The target is the Stress responsive A/B Barrel Domain protein from Pseudomonadota.

Target sequence: MIEHCVFIRFQDDVVPEKCLQLVQAFEDLQGQMDGLVSISAGHNTPFEAKSHGFEYGFIARFTSNKALLAYQADPRHQVLGAALVAHAQGGLDGIFVFDLAHS

Starting antibody Fv, with its heavy chain (HC) and light chain (LC) each numbered sequentially: VH: EVQLQQSGPELVKPGASVKMSCKASGYTFTSYDMHWVKQKPGQGLEWIGYIDPKNGDTKYNEKFKGKATLTSDKSSSTAYMELSSLASEDSAVYYCARNLGNSAFAYWGQGTLVTVSA VL: NIMMTQSPSSLAVSAGEKVTMSCKSSQSSGLKRVISLVLAWYQQKPGQSPKLLIYWADDRASGVPDRFTGSGSGTDFTLTISSVQAEDLAVYYCHQYYYDNTFGGGTKLEIK

Co-folded model of the target and the binder:
């Protein structure tokens, strides 16, 4: 099981409604790919003020490394990834990825 | 500066084939897909397909499978489209276009006019 | 397959007036969020290639004047020109670019 965590520090001029729209669009990939268990998107709940500007994101759950790699190569994911890069502060520098492997 | 320079107009007979070119400059040719779009005189835009110049992979609009063939040449930074078995409905302006990385088409060639006449 | 429907097919206005034109996408099951995002608008002046105006539904492309505004909700999209100028004489096309590519039929704008 892999939790693919993607968090974005958006550009200052991207309004909150657009920020949420951009990450929630990834939820449309649910049920479209083998080994993709779920995608949940949302906003940070800033109780501890330790997000370092990464206030929006999603967690995608995969059954295997192979499923994650297939997802990353899929053209549908690539379009949505391009949307994130276009709106992230500093492009790729505003996108934080953490892949948590667990049993 | 990104530029897409297309080949000149073609006057062809029904049943023939035509191959047109789109020469790219001002960017790394293999980093972006090249798309092709048809526009009949006085009509709208119709997507034909794309080629990934890095590996030669293509995707076609179902309407153009068997009609259009997309190729490219990395060494000359040129994309090509061949139209086969030409008929009057193939008379159109054909554009090449480059996206902004899996997104909208920001850069367009000037178009190649194809006229199919008996 | 996602289809794009534009309305009106043509309109004529006086310089300085506000113009609104519509683009509607067909919706397939499981695309409700993506469809509202992956949309562009193009301007095609007579004898010219299309020019990108708006992408990602409401982002203005580089060098596009502030009078051009994209907006949308769900499957309904609008291009607005706040104060039309003579140089805005063109056909305007919407385009969805999720996985495949579909254009609307165009809206022809004339200046009286």
């Amino acid at each position: 099981m892999i939790e693919h965590c993607v968090f974005i520090r958006f550009q200052d001029d991207v309004v909150p409604e657009k920020c949420l729209q951009l990450v929630q669009a990834f939820e449309d990939l649910q049920g479209q790919m083998d080994g993709l268990v779920s995608i949940s998107a949302g906003h940070n709940t800033p109780f501890e003020a330790k997000s370092h500007g990464f206030e929006y994101g999603f967690i995608a759950r995969f059954t295997s490394n192979k499923a994650l790699l297939a997802y990353q190569a899929d053209p549908r994911h690539q379009v949505l990834g391009a949307a994130l890069v276009a709106h992230a502060q500093g492009g790729l520098d505003g996108i934080f990825v953490f892949d948590l492997a667990h049993s | 500066e990104v530029q897409l320079q297309q080949s000149g107009p073609e006057l062809v007979k029904p049943g023939a084939s035509v191959k047109m070119s789109c020469k790219a400059s001002g960017y790394t040719f293999t980093s972006y897909d090249m798309h092709w779009v048809k526009q009949k005189p006085g009509q709208g835009l119709e997507w034909i397909g794309y080629i990934d110049p890095k590996n030669g992979d293509t995707k076609y609009n179902e309407k153009f499978k068997g009609k259009a063939t997309l190729t490219s040449d990395k060494s000359s930074s040129t994309a090509y489209m061949e139209l086969s078995s030409l008929a009057s409905e193939d008379s159109a302006v054909y554009y090449c276009a480059r996206n902004l990385g899996n997104s909208a088409f920001a850069y367009w060639g000037q178009g190649t006019l194809v006229t199919v006449s008996a | 397959n996602i289809m794009m429907t534009q309305s009106p097919s043509s309109l004529a206005v006086s310089a300085g007036e506000k113009v609104t034109m519509s683009c509607k996408s067909s919706q397939s099951s499981g695309l409700k969020r993506v469809i509202s995002l992956v949309l562009a608008w193009y301007q095609q002046k007579p004898g010219q290639s299309p020019k990108l105006l708006i992408y990602w539904a409401d982002d203005r492309a580089s060098g596009v004047p502030d009078r051009f505004t994209g907006s949308g909700s769900g499957t309904d999209f609008t291009l607005t020109i706040s104060s039309v100028q003579a140089e805005d004489l063109a056909v305007y096309y919407c385009h969805q670019y999720y996985y495949d590519n579909t254009f609307g039929g165009g809206t022809k704008l004339e200046i009286k």

All structures and effects described here are computed predictions, and none has been confirmed by experiment.

What happens if we change LC tryptophan 56 to lysine, LC aspartate 59 to serine and LC tyrosine 98 to glutamine? The modelled interaction gets much weaker, and the mutant cannot be placed reliably on the target. In the starting design, LC Trp56 in CDR-L2 lies against target Val79, Ala82, Ala83 and His87, while LC Asp59 forms a salt bridge with target Lys18 and a hydrogen bond with His87. LC Tyr98 in CDR-L3 rests on target Arg76 and Val79. Losing two aromatic side chains and a charge pair probably removes too much support. The starting design remains the baseline.

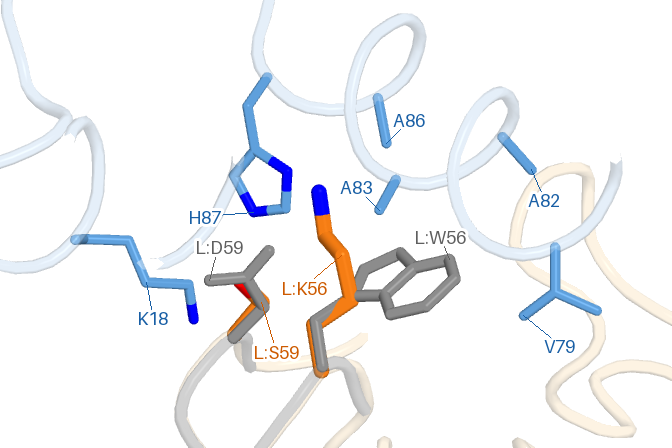
LC tryptophan 56 to lysine and aspartate 59 to serine, overlaid on the starting pose near target Lys18, Val79 and His87, with old side chains gray, new ones orange and target residues blue. Here and below, any dashes link polar atoms that lie close in one sampled model; the description keeps to bonds found in a majority of the models.

How does the design fare with HC serine 31 to aspartate, LC lysine 32 to glutamate and LC valine 34 to alanine? The predicted effect is positive, and this mutant becomes the baseline. In CDR-L1, LC positions 32 and 34 keep their backbone hydrogen bonds to target Asp28, although the smaller alanine gives up packing against Ala25 and Leu80. LC Trp56 gains target Ala86, and LC Tyr98 trades target Val79 for Leu80. HC position 31 makes no lasting contact either way. The loops may simply settle better, but no single edit can take the credit.

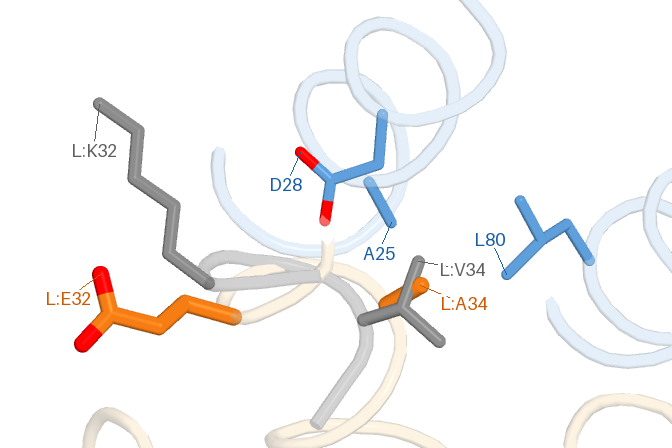
LC valine 34 to alanine and lysine 32 to glutamate, with target Ala25, Asp28 and Leu80.

What follows from LC glutamate 32 to aspartate, valine 38 to tryptophan and aspartate 58 to glutamate? The set is predicted to be very harmful, leaving no dependable pose, and is dropped. In the baseline, LC Val38 sits against target Val79 on a helix, where tryptophan may be too bulky. The other edits preserve charge but alter reach, which could matter for the salt bridge between LC Asp58 and target Lys18.

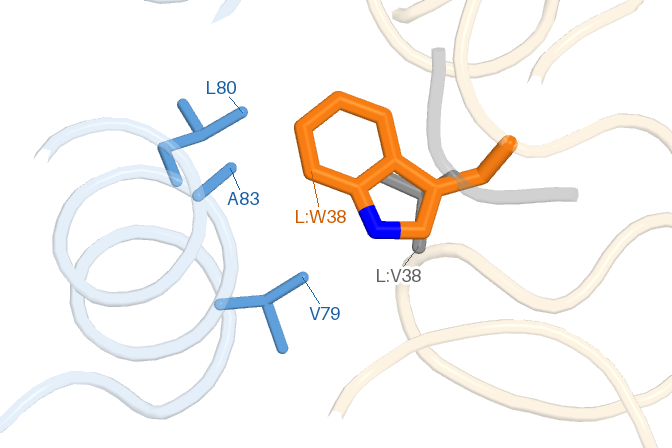
LC valine 38 to tryptophan, beside target Val79, Leu80 and Ala83.

Suppose we change HC asparagine 102 to glycine, LC arginine 33 to serine and LC alanine 34 to lysine: what then? This mutant is expected to be a far weaker binder, with no trustworthy placement, so the baseline stands. Glycine removes the CDR-H3 side chain that meets target Gln78 and Val79, and serine cannot replace the salt bridge from LC Arg33 to target Glu27. Lysine might suit target Asp28 in charge, yet be too long for the space that alanine occupies.

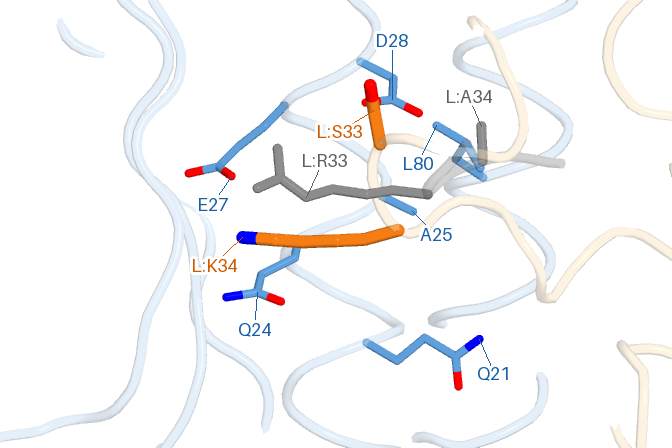
LC alanine 34 to lysine and arginine 33 to serine, overlaid on the baseline pose near target Gln24, Glu27 and Asp28.

What would you expect from LC leucine 31 to glutamine, alanine 34 to valine and tyrosine 98 to glutamate? The predicted effect is strongly negative, no convincing complex emerges, and the edits are discarded. LC Leu31 only grazes target Asp28 in the baseline, whereas LC Tyr98 lies against target Arg76 and Leu80. Glutamate could in principle pair with the arginine, but it would cover the leucine poorly, which may contribute to the loss.

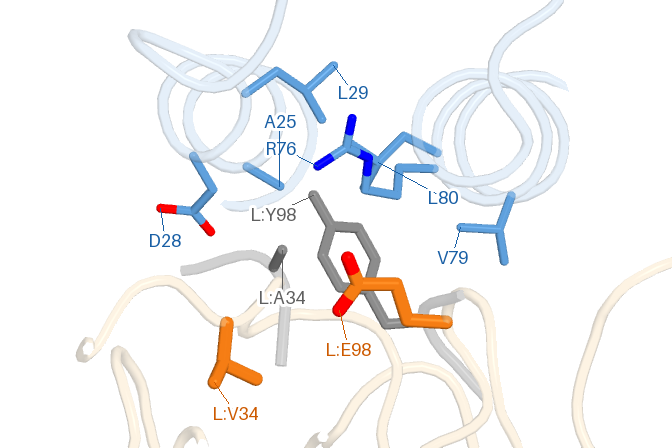
LC tyrosine 98 to glutamate and alanine 34 to valine, with target Asp28, Arg76 and Leu80.

Where do LC leucine 31 to arginine, serine 36 to tyrosine and tyrosine 98 to glutamine lead? The modelled interaction gets far weaker and its geometry becomes uncertain, so none is kept. Baseline LC Ser36 forms a hydrogen bond with target Gln21 that a large ring may be unable to reproduce. Glutamine at LC position 98 again removes an aromatic surface, though without a reliable pose these explanations remain guesses.

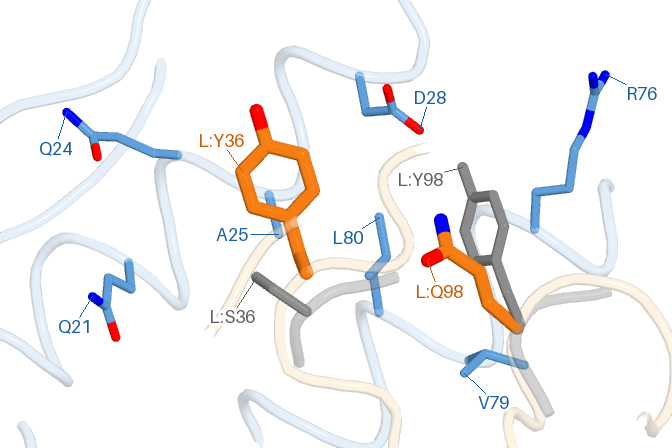
LC tyrosine 98 to glutamine and serine 36 to tyrosine, with target Gln21, Arg76 and Leu80.

How about LC serine 36 to aspartate, tyrosine 97 to tryptophan and tyrosine 98 to asparagine? Together they are predicted to be very harmful, with no credible pose, and the baseline is unchanged. LC Tyr97 only brushes target Val79, while LC Ser36 and Tyr98 have firmer contacts to lose. Every mutant so far with a polar, nonaromatic residue at LC position 98 has lost its pose, which suggests that this part of the target favors a ring.

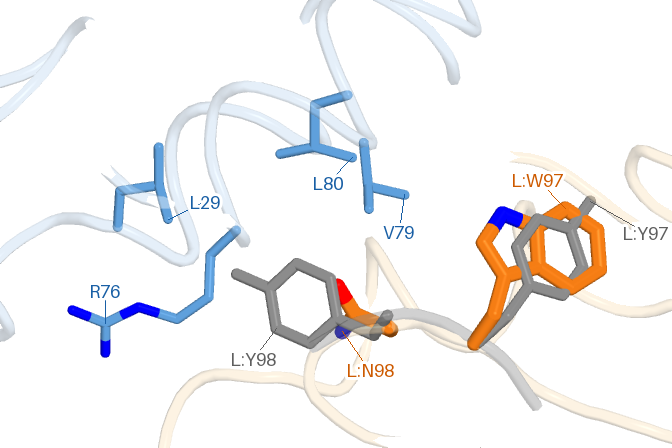
LC tyrosine 98 to asparagine and tyrosine 97 to tryptophan, with target Leu29, Arg76, Val79 and Leu80.

What comes of LC valine 38 to alanine, alanine 57 to leucine and tyrosine 98 to phenylalanine? The mutant is expected to be a stronger binder, and all three edits enter the baseline. LC Phe98 keeps target Arg76 and Leu80 and adds Val79, plausibly because a ring without a hydroxyl suits this largely nonpolar patch. LC Ala38 eases away from target Val79, and LC Leu57 just reaches target Lys18 and Gln21. Nearby, LC Leu31 settles against target Asp28 and Gln32 and LC Ala34 against Leu80, although LC Ser36 loses its hydrogen bond.

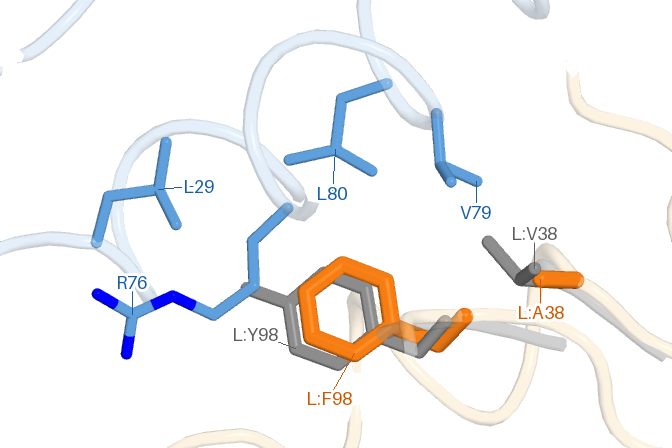
LC tyrosine 98 to phenylalanine and valine 38 to alanine, with target Leu29, Arg76, Val79 and Leu80.

Which way does the design move with HC asparagine 102 to tyrosine, LC glutamate 32 to lysine and LC phenylalanine 98 to tryptophan? The modelled interaction gets weaker, so the baseline holds. HC Tyr102 keeps the same partners, and LC Trp98 even adds target Leu29 and a hydrogen bond to the backbone of Arg76. Around target Asp28, however, LC Lys32 loses the backbone hydrogen bond, LC Arg33 its salt bridge and LC Leu31 its packing. That loosening may outweigh the new contacts.

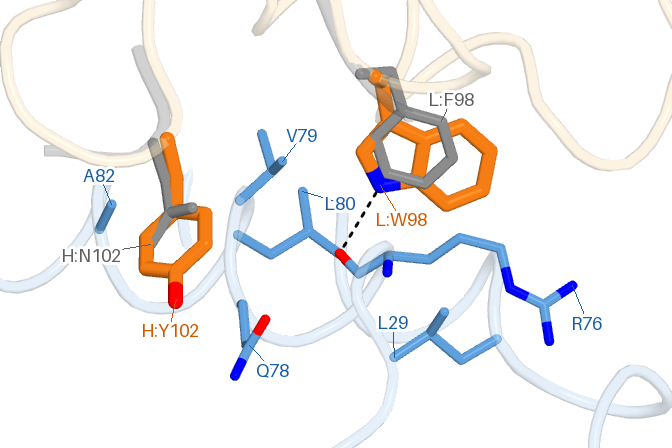
LC phenylalanine 98 to tryptophan and HC asparagine 102 to tyrosine, with target Leu29, Arg76, Gln78 and Val79.

What is the effect of LC glycine 30 to tyrosine, tryptophan 56 to isoleucine and aspartate 59 to leucine? The predicted effect is negative, and the mutant is set aside. LC Ile56 retains target Ala83 and His87 but loses Val79, Ala82 and the backbone hydrogen bond to Lys18. LC Leu59 cannot make the aspartate's polar links to target Lys18 and His87, and LC Tyr30 only skims the surface. Hydrophobic character alone seems insufficient in CDR-L2.

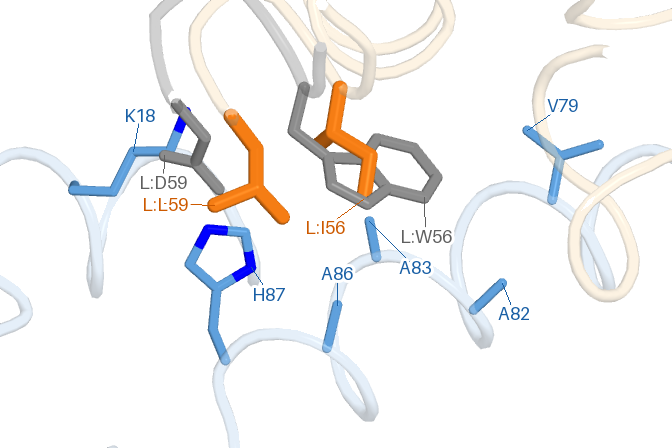
LC tryptophan 56 to isoleucine and aspartate 59 to leucine, with target Lys18, Ala83, Ala86 and His87.

And if we change HC lysine 54 to glutamate, LC leucine 39 to isoleucine and LC asparagine 101 to histidine? The combination is predicted to be helpful and becomes the baseline. None of these positions touches the target consistently, before or after. Elsewhere, LC Leu37 gains target Gln21 and Ala25 and LC Trp56 regains Ala86, while HC Asn102 and LC Phe98 lose target Val79. An indirect shift of the loops is possible, but the contacts do not explain the gain.

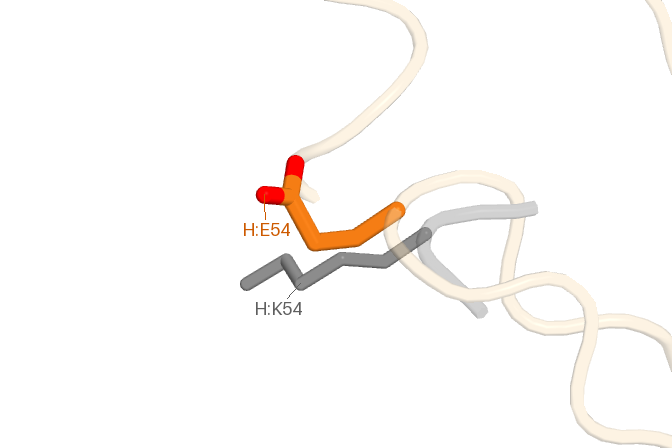
HC lysine 54 to glutamate, with no target residue near enough to be drawn.

What do HC glycine 101 to proline, LC tryptophan 56 to tyrosine and LC tyrosine 97 to arginine do? They give what is expected to be a weaker binder, and are not carried forward. LC Tyr56 keeps the backbone hydrogen bond to target Lys18 and still meets Ala83, Ala86 and His87, but no longer covers Val79 or Ala82. The other edited residues remain marginal contacts, while LC Phe98 swaps target Leu80 for Val79. Tryptophan's larger ring system may span this helix better.

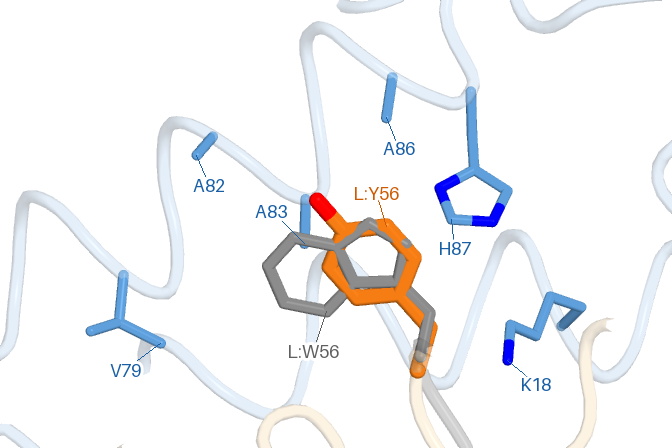
LC tryptophan 56 to tyrosine, with target Lys18, Val79, Ala82, Ala83, Ala86 and His87.

How do LC glycine 30 to lysine, alanine 38 to valine and tyrosine 99 to lysine compare with the baseline? They are predicted to be harmful and are left behind. LC Lys99 still lies against target Arg76, LC Val38 regains target Val79, and LC Lys30 makes only glancing contact. HC Asn102 loses target Gln78. The contacts offer no clear cause, although placing a positive charge beside the target's arginine could be costly.

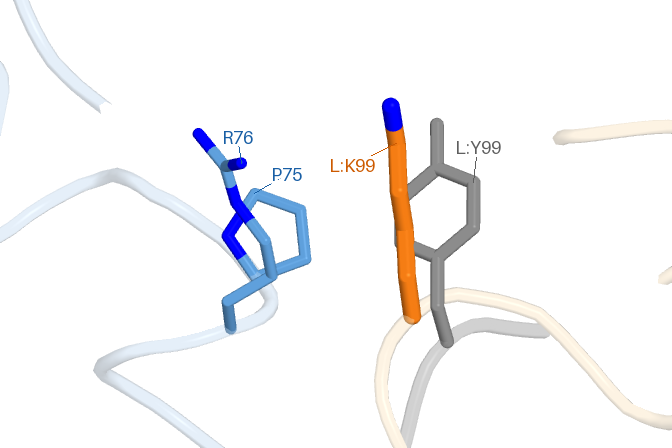
LC tyrosine 99 to lysine, beside target Pro75 and Arg76.

What results from LC glutamate 32 to arginine, alanine 34 to valine and phenylalanine 98 to tryptophan? The modelled interaction gets much weaker, and the baseline stays. LC Arg32 loses the backbone hydrogen bond to target Asp28, so opposite charges alone do not ensure a contact. LC Val34 adds target Ala25, but LC Trp98 exchanges target Leu80 for Val79, and LC Tyr99 leaves target Arg76. LC positions 34 and 98 both meet target Leu80 in the baseline, so enlarging them together may cause crowding.

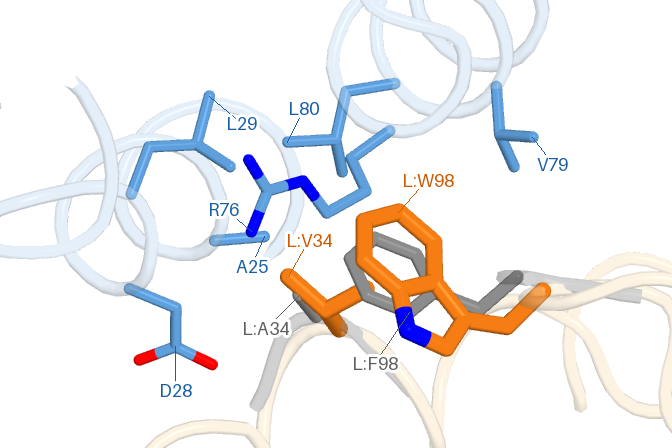
LC alanine 34 to valine and phenylalanine 98 to tryptophan, with target Ala25, Asp28, Arg76, Val79 and Leu80.

What if the edits are LC aspartate 58 to lysine, aspartate 59 to asparagine and tyrosine 99 to phenylalanine? The predicted effect is strongly negative, so none is adopted. Both salt bridges to target Lys18 disappear: LC Lys58 has no stable partner, and LC Asn59 keeps only the hydrogen bond to target His87. Since LC Phe99 still rests on target Arg76, the lost charge pairing is the likeliest explanation.

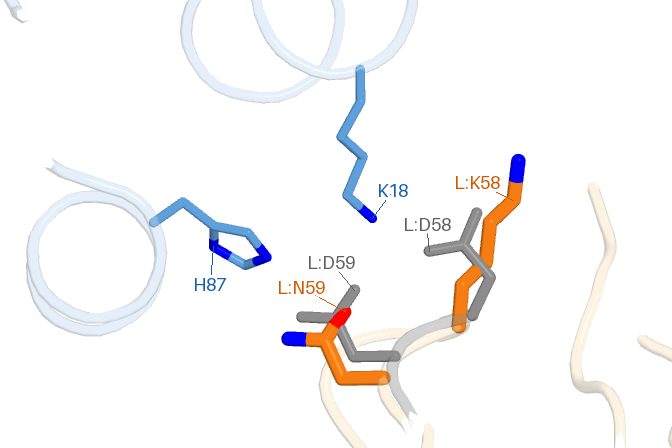
LC aspartate 59 to asparagine and aspartate 58 to lysine, with target Lys18 and His87.

How does a mutant with LC leucine 31 to phenylalanine, arginine 33 to lysine and aspartate 58 to threonine fare? It is expected to be a weaker binder and does not replace the baseline. LC Phe31 adds contact with target Arg76. However, LC Lys33 forms a salt bridge only with target Glu27, whereas arginine's broad charged group also engages Asp28. LC Thr58 reduces a salt bridge with target Lys18 to a hydrogen bond. The extra packing apparently cannot make up for these charge pairs.

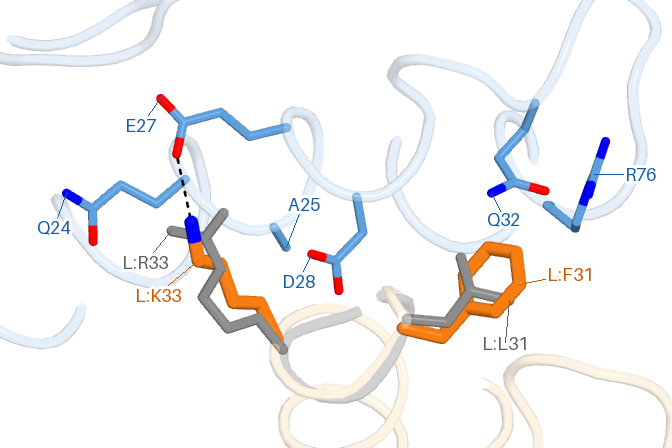
LC arginine 33 to lysine and leucine 31 to phenylalanine, with target Glu27, Asp28, Gln32 and Arg76.

What should we expect of LC leucine 31 to lysine, alanine 34 to valine and alanine 38 to valine? This set is predicted to be very harmful and is rejected. The valines make much the same contacts as the alanines, but LC Lys31 loses leucine's close fit against target Asp28 and Gln32. Target Asp28 also loses its backbone hydrogen bond from LC Glu32 and its salt bridge with LC Arg33, suggesting that this stretch of CDR-L1 sits less securely.

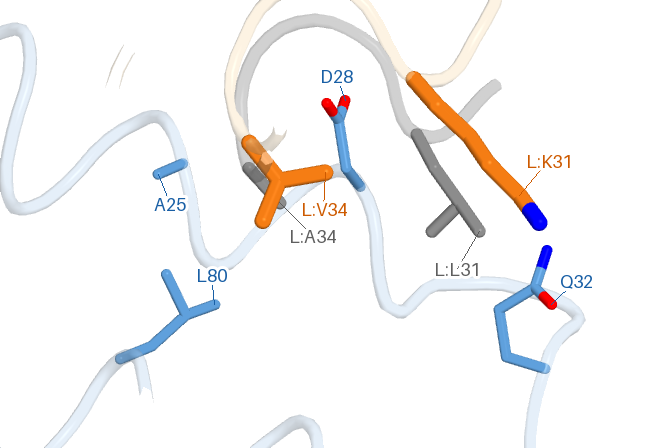
LC alanine 34 to valine and leucine 31 to lysine, with target Ala25, Asp28, Gln32 and Leu80.

What happens with HC glycine 101 to aspartate, LC alanine 34 to glycine and LC tyrosine 99 to phenylalanine? The modelled interaction gets weaker, and the baseline is retained. HC Asp101 stays at the fringe near target Ala82, and LC Phe99 keeps target Arg76. LC Gly34 loses both the backbone hydrogen bond to target Asp28 and the packing against Asp28 and Leu80. Alanine's methyl group probably fills a small space and helps restrain the loop.

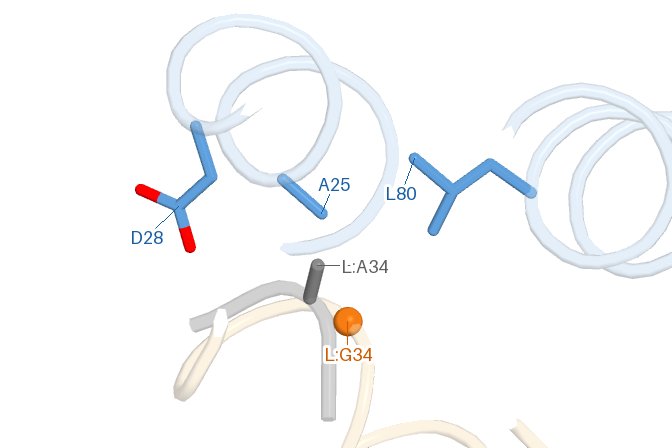
LC alanine 34 to glycine, with target Ala25, Asp28 and Leu80.

The best design overall carries HC serine 31 to aspartate and lysine 54 to glutamate. Its LC edits are lysine 32 to glutamate, valine 34 to alanine, valine 38 to alanine, leucine 39 to isoleucine, alanine 57 to leucine, tyrosine 98 to phenylalanine and asparagine 101 to histidine. It is expected to be a much stronger binder than the starting design, and its interface is predicted with confidence.

Final sequence: VH: EVQLQQSGPELVKPGASVKMSCKASGYTFTDYDMHWVKQKPGQGLEWIGYIDPENGDTKYNEKFKGKATLTSDKSSSTAYMELSSLASEDSAVYYCARNLGNSAFAYWGQGTLVTVSA VL: NIMMTQSPSSLAVSAGEKVTMSCKSSQSSGLERAISLAIAWYQQKPGQSPKLLIYWLDDRASGVPDRFTGSGSGTDFTLTISSVQAEDLAVYYCHQYFYDHTFGGGTKLEIK

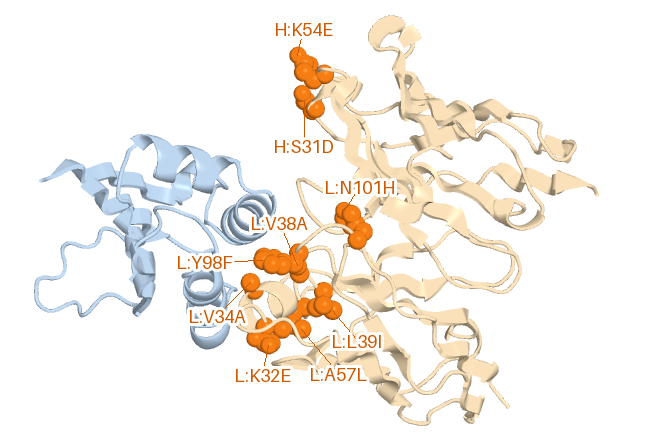
The whole final complex, with the target pale blue, the binder pale orange and side chains that differ from the start as orange spheres.

The predictions favor an interface carried mostly by the light chain, with HC Asn102 reaching target Gln78. Because edits always come in groups, each preference is an inference. Around target Glu27 and Asp28, the favored LC residues are a nonpolar Leu31, Glu32 with its backbone hydrogen bond, a positive Arg33 and a small Ala34, with LC Leu37 packing further along the helix. In CDR-L2, the predictions favor the broad ring of LC Trp56 across the target helix from Val79 to His87, and acidic LC Asp58 and Asp59 beside target Lys18. In CDR-L3, they favor LC Phe98 against target Arg76 and Leu80, with LC Tyr99 also on the arginine.

They disfavor mutants that remove those salt bridges, shrink LC Trp56, put a positive charge at LC position 31 or 32, replace LC Ala34 with glycine or something larger, or give LC position 98 tryptophan or a polar side chain without a ring. Added contacts elsewhere do not appear to compensate for a looser modelled hold on target Asp28 or Lys18.